Engineer: The target is DNA polymerase III PolC from Clostridium, possibly just one domain of it.

Target sequence: MELRNRNFILVDTETTGFDEKKHQILEVGILVIKNMEVVAELEVKIKHREYTVTAKAMEANKINIPEHEKEALFEKEAAEKILEFLNKHKSENDEGYIVIGQNVQFDIKFLEEMFLRVYKIKEYRQAISYRSLDIMQLAMIKNIEGKINLEKQDLDSILKELEIEIPENRHRALADCYLEFEAMLALLNR

Starting binder: MLSEEKKKVIEEAIKLVEKAIEIIGDNSNKSSPIFQRFDELKEEHPELAEFLEEINIESALAFWGNDKEKLEEVKKKLEELLKQ

Here is the predicted structure of the unmutated complex.
């Protein structure tokens, strides 16, 4: 299948820390992208029986755990919902989604560890290509080309350089997915 | 037996936990200076870094979990250390 005809997903996660083997996912946002257009979206909040956190991660996401848990699923149910969503929007060609994101290997590693813990890693890998597209790397290439001027490579710095308004609901997974998609489109037009 | 330097660090950690107790459940960004100071203490006192990291993690979990009783337990743990 031609690369331009592939199915893509853009993912963002909010986590309790920065080590995918120790810490946990709190939110997953997913956009299904076909022909460079968003065609479906999902947000899943994930709760845990015991949390392993860092202060830095919790300060960044500002998630209030009791309020979060009112709408959250445990990991197994969350994984099943994600797989159902991915399979629903998958094209007939079945080559798996190419994953897009900001520093996307971070999100991929957290997702893989979650799917390993719930014994659904095979189903996940059938849905997801090994190939990915990193918005941070695209921004770095544009900076090297002199088409933008980045101070830092984090999402806020990229959004500021692209003059994309940063909303108050930063660090909410689905909202961040849309910012990342907007950033990607802006970077492609530079 | 704790040195005077270590006692001062524990006393400051107690004050940080007290500030966290005071504002627990508040969704403002008043918590940032508290947890940033824990990180600074950790860097300033490498001999206590593992201990301060544990206190920082326990306090953050209790704070973002709206668990005032757990934060009070953290404070009590620190206070007991001063009695040794």
């Amino acid at each position: 299948m031609e690369l331009r005809n592939r199915n893509f997903i853009l993912v963002d996660t909010e986590t309790t820390g920065f080590d995918e083997k120790k810490h946990q996912i709190l939110e997953v946002g997913i956009l299904v992208i076909k022909n460079m257009e968003v065609v479906a979206e999902l947000e899943v909040k994930i709760k845990h029986r015991e949390y392993t956190v860092t202060a830095k991660a919790m300060e960044a996401n500002k998630i209030n755990i009791p309020e979060h848990e009112k709408e959250a699923l445990f990991e197994k149910e969350a994984a099943e919902k994600i797989l159902e969503f991915l399979n629903k929007h998958k094209s007939e060609n079945d080559e798996g989604y190419i994953v897009i994101g900001q520093n996307v290997q971070f999100d991929i590693k957290f997702l893989e560890e979650m799917f390993l813990r719930v014994y659904k890693i095979k189903e996940y890998r059938q849905a997801i290509s090994y190939r990915s597209l990193d918005i941070m790397q695209l921004a770095m290439i544009k900076n090297i080309e002199g088409k933008i001027n980045l101070e830092k490579q984090d999402l806020d710095s990229i959004l500021k350089e692209l003059e994309i308004e940063i909303p108050e609901n930063r660090h909410r997974a689905l909202a961040d997915c849309y910012l990342e998609f907007e950033a990607m489109l802006a970077l492609l037009n530079r | 037996m704790l040195s005077e330097e270590k006692k001062k660090v524990i006393e400051e950690a107690i004050k940080l936990v007290e500030k966290a107790i005071e504002i627990i459940g508040d969704n403002s960004n008043k918590s940032s200076p508290i947890f940033q100071r824990f990180d600074e203490l950790k860097e300033e006192h490498p001999e206590l870094a593992e201990f301060l990291e544990e206190i920082n993690i326990e306090s953050a979990l209790a704070f973002w979990g709206n668990d005032k009783e757990k934060l009070e337990e953290v404070k009590k743990k620190l206070e007991e250390l001063l009695k040794q």

Analyst: Every structure and outcome here is computed, and no experiment backs what is said about binding.

Engineer: The first candidate makes two swaps in the binder's third helix, I57L and W64F. What do the original residues touch?

Analyst: I57 grazes target V53. W64 lies against target M58, E59 and K62, hydrogen-bonds to E59, and pairs its backbone with that of target I65. The swaps are predicted to be very damaging, leaving no reliable placement for the binder. Phenylalanine is smaller and lacks tryptophan's ring NH, which may matter, but either swap could be responsible.

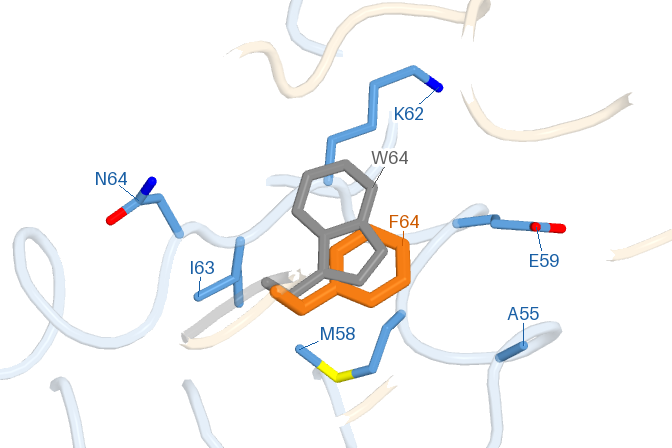
W64F near target M58, E59 and K62, with the old side chain gray, the new one orange and target residues blue. These views use one predicted model apiece and draw its polar contacts as dashes; the discussion ignores those that don't recur across predictions.

Engineer: What about S32N with N66Y?

Analyst: S32, in the binder's second helix, hydrogen-bonds to target E59 through both backbone and side chain. The binder's loop residue N66 hydrogen-bonds to target N64 and rests on P66. Predicted affinity falls sharply, and the binding arrangement becomes uncertain. Asparagine may not reproduce serine's close grip on the carboxylate, though that swap isn't tested alone.

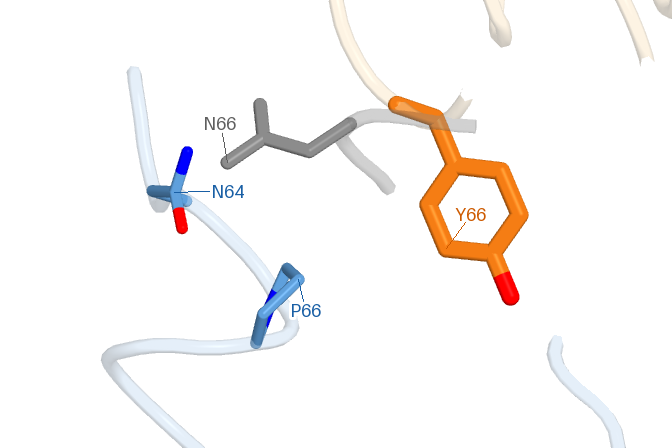
N66Y beside target N64 and P66, overlaid on the earlier pose.

Engineer: And I57L paired with A60Q?

Analyst: Binder I57 only brushes target V53, while A60 sits against target A55. This candidate is predicted to bind much worse, with no dependable docking. Glutamine may be too long for a spot where two alanines meet, although I57L is common to this setback and an earlier one.

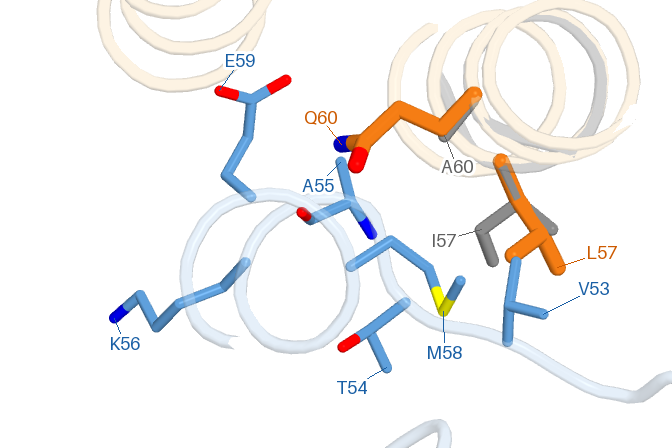
A60Q and I57L near target V53 and A55, superimposed on the earlier pose.

Engineer: How do F35Q and L61M fare?

Analyst: F35, on the binder's second helix, covers target A55 and E59, and L61, on the third, meets target V53. The modelled interface deteriorates badly, and no trustworthy complex emerges. Two nonpolar contacts change at once, so their effects can't be separated.

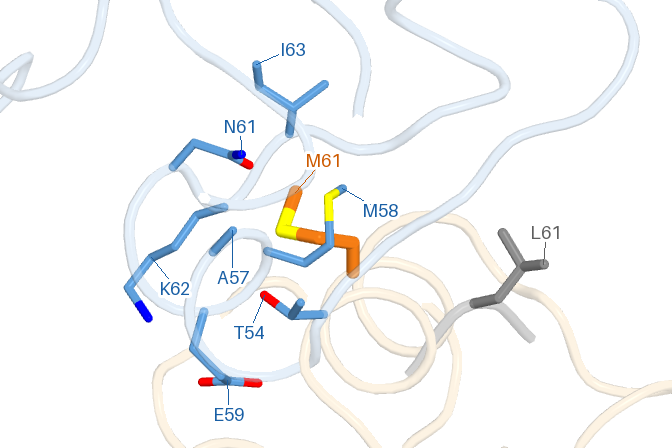
L61M with target T54, M58 and E59, placed on the earlier pose.

Engineer: Suppose W64F comes with G65V.

Analyst: Binder W64 spans target M58, E59 and K62, and G65 lightly touches target I65 and P66. Predicted affinity is lower. F64 still meets M58 and E59, and binder V65 and N27 now lean on target I65 and N64, respectively. However, position 64 loses its K62 contact and its hydrogen bonds to E59 and I65, while binder N66 loses its bond to N64. The added packing apparently doesn't repay those losses.

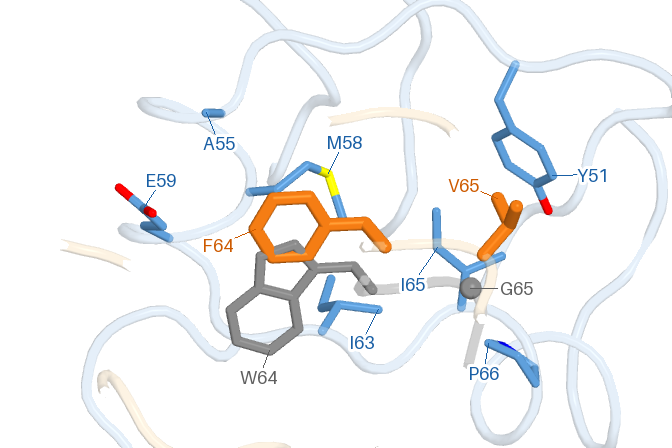
W64F and G65V among target M58, E59, I65 and P66.

Engineer: What happens with N29F and S31D?

Analyst: N29, in a binder loop, skims target K62, and S31 hydrogen-bonds to target E59. Predicted affinity falls steeply, with no clear binding position. Aspartate would replace a hydrogen-bond donor with a negative charge beside a glutamate, so repulsion is plausible, though N29F may contribute.

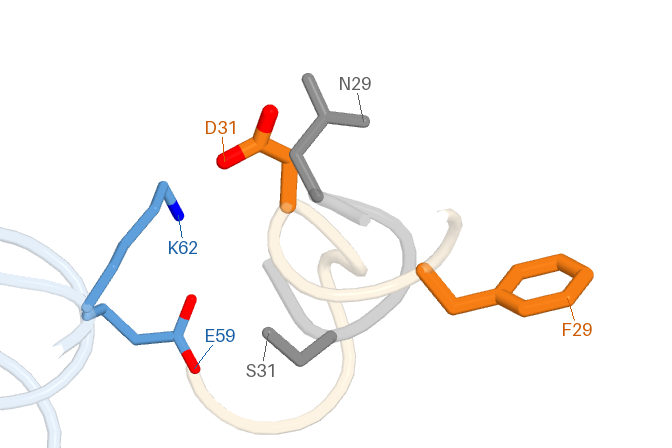
S31D and N29F near target E59 and K62, overlaid on the earlier pose.

Engineer: Take A60L with L61I.

Analyst: These binder neighbours rest on target A55 and V53, respectively. The pair is predicted to be severely damaging, and the model can't settle on an interface. Both larger residues tried at 60 accompany large losses, suggesting little room there. Isoleucine's branch near the backbone could also disturb the fit at 61.

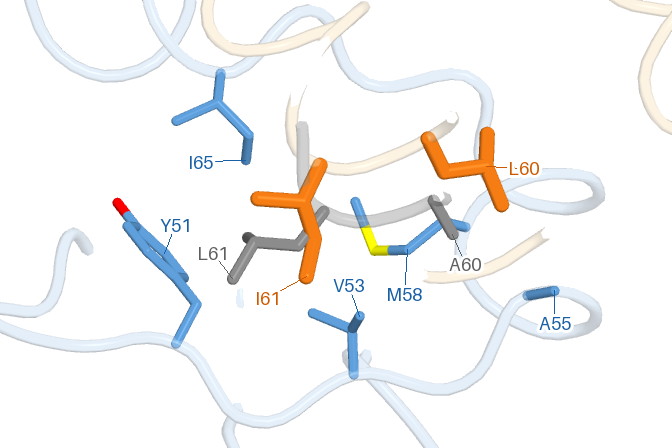
A60L and L61I beside target Y51, V53 and A55.

Engineer: What does F35E with N66T do?

Analyst: Binder F35 lies over target A55 and E59, and N66 contacts target N64 and P66. Predicted affinity is far lower, and the binder's placement is unresolved. Glutamate might carry its charge too close to E59, or threonine might fit poorly against the target loop. The starting binder remains the working design.

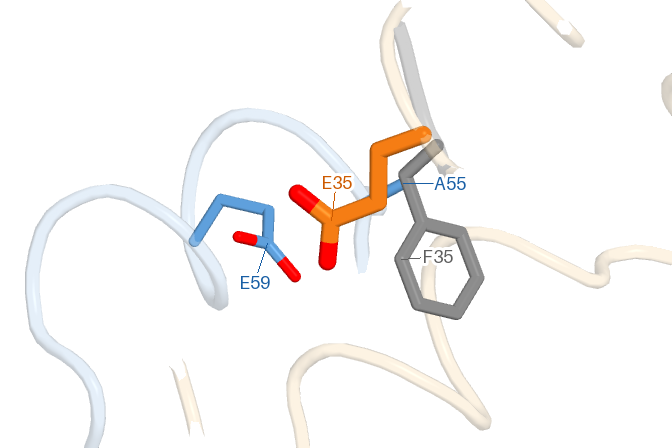
F35E near target A55 and E59, superimposed on the earlier pose.

Engineer: And I57A together with N66L?

Analyst: Binder I57 has only its glancing contact with target V53, and N66 has its hydrogen bond to target N64 and packing on P66. The modelled interface improves, so this becomes the working design. A57 still grazes V53, L66 lies against both N64 and P66, and binder L61 gains a contact with target Y51. Nonpolar packing seems able to replace the hydrogen bond, and a smaller residue at 57 may let the helix settle closer. Neither swap can take sole credit.

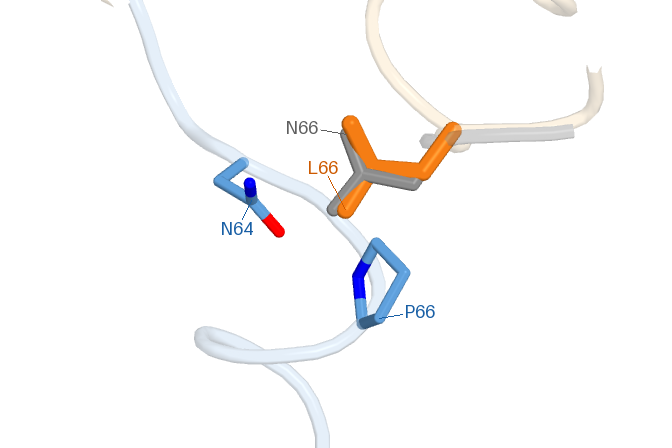
N66L beside target N64 and P66.

Engineer: From there, how about F35D and L66Y?

Analyst: Binder F35 starts out against target A55 and E59, and L66 against target N64 and P66. Predicted affinity rises, and both swaps enter the working design. D35 forms a salt bridge with target K56, as does the binder's existing D39. Y66 keeps both loop contacts, while binder W64 gives up its packing and hydrogen bond with E59.

Charge pairing with the lysine plausibly outweighs that loss, though tyrosine may help too. The earlier glutamate at 35 had a longer reach and a different partner swap, so charge alone doesn't settle the matter. Tyrosine's fit here also points suspicion at S32N in the earlier pairing with N66Y.

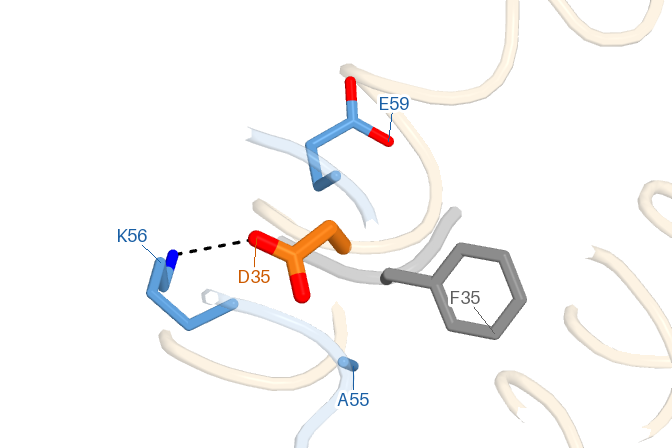
F35D with target A55, K56 and E59.

Engineer: What follows from A57V and L61V?

Analyst: Both binder positions face target V53, A57 marginally and L61 more fully. The candidate is predicted to bind far worse than the working design, with no credible docking. Valine adds bulk at 57, shortens the reach at 61, and suits a helix less well than either residue it replaces. Any of these could matter.

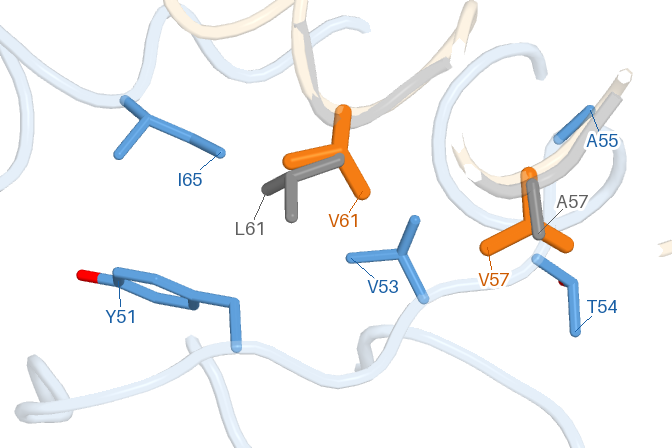
L61V and A57V near target Y51 and V53, placed on the earlier pose.

Engineer: Consider E53K with N56Y.

Analyst: In the binder's third helix, E53 just reaches target T54, and N56 sits on target A55. The modelled interface deteriorates greatly, leaving the orientation in doubt. Tyrosine could crowd A55, and the new lysine might be unwelcome near target K56, but the contacts don't establish either cause.

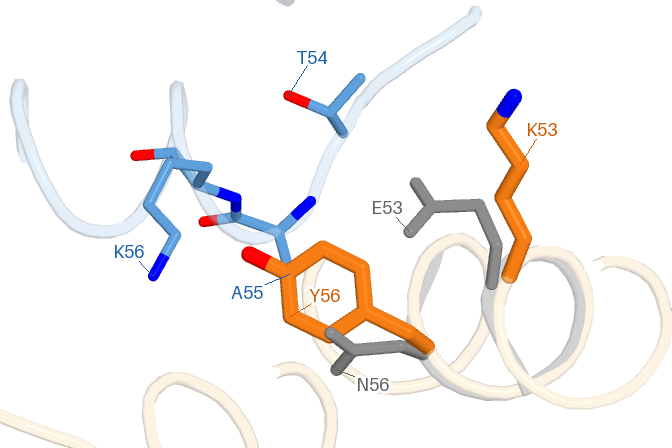
N56Y and E53K near target T54, A55 and K56, overlaid on the earlier pose.

Engineer: How does S32Y do alongside A57V?

Analyst: Binder S32 makes a backbone hydrogen bond to target E59, and A57 brushes target V53. Predicted affinity is much lower, without a convincing complex. A bulky ring could keep that backbone away from E59. A57V also features in both this drop and an earlier one, consistent with a preference for alanine.

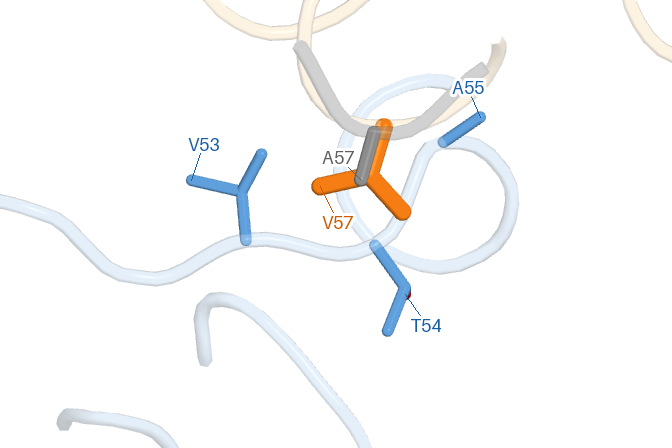
A57V near target V53, T54 and A55, superimposed on the earlier pose.

Engineer: What about L61Y and Y66P?

Analyst: Binder L61 nestles against target V53, and Y66 against target N64 and P66. These swaps are predicted to be highly damaging, and no well-defined binding mode remains. Tyrosine may be oversized at 61, while proline removes the aromatic surface at 66 and constrains the loop.

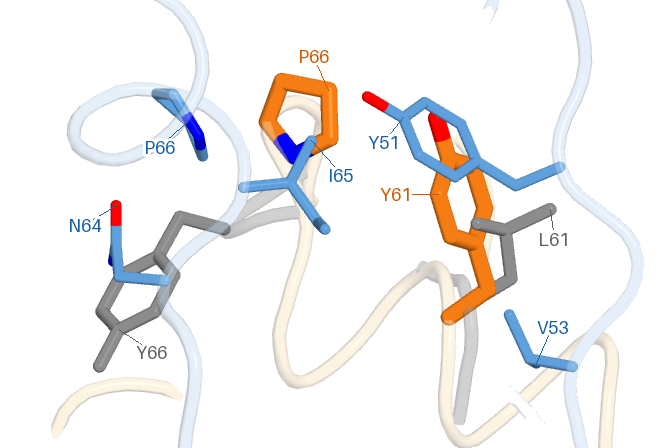
L61Y and Y66P near target V53, N64 and P66, placed on the earlier pose.

Engineer: And N56V with Y66T?

Analyst: Binder N56 contacts target A55, and Y66 covers target N64 and P66. Predicted affinity falls a long way, and the binder can't be positioned reliably. Threonine may be too short to span that loop, and valine may sit poorly in the helix. The working design stays as it is.

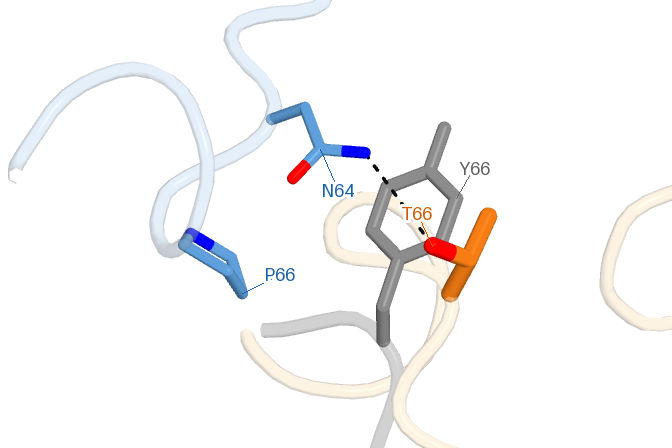
Y66T beside target N64 and P66, overlaid on the earlier pose.

Engineer: Which design comes out best overall?

Analyst: The one carrying F35D, I57A and N66Y, the last reached by way of leucine. It is predicted to bind far better than the start, with a confidently modelled interface.

Its sequence is: MLSEEKKKVIEEAIKLVEKAIEIIGDNSNKSSPIDQRFDELKEEHPELAEFLEEINAESALAFWGYDKEKLEEVKKKLEELLKQ

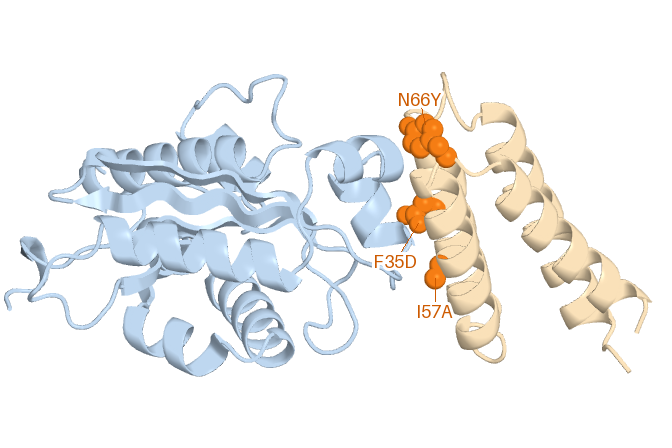
The final complex, with the target pale blue, the binder pale orange and side chains that differ from the start as orange spheres.

Engineer: So what does this target want from a binder?

Analyst: The predictions favor serines at binder positions 31 and 32, hydrogen-bonding to target E59, and aspartates at 35 and 39, pairing with target K56. Along the third helix they favor compact N56 and A60 against target A55, alanine at 57, and leucine at 61 against target V53. Tryptophan at 64 covers target M58 and K62 while its backbone bonds to I65. At 66, a sizeable side chain, tyrosine or leucine, suits target N64 and P66.

They disfavor an acid at 31, extra bulk at 32, 56, 57 or 60, replacing L61 or W64, and threonine or proline at 66. Because every swap comes with a partner, each of these preferences remains an inference.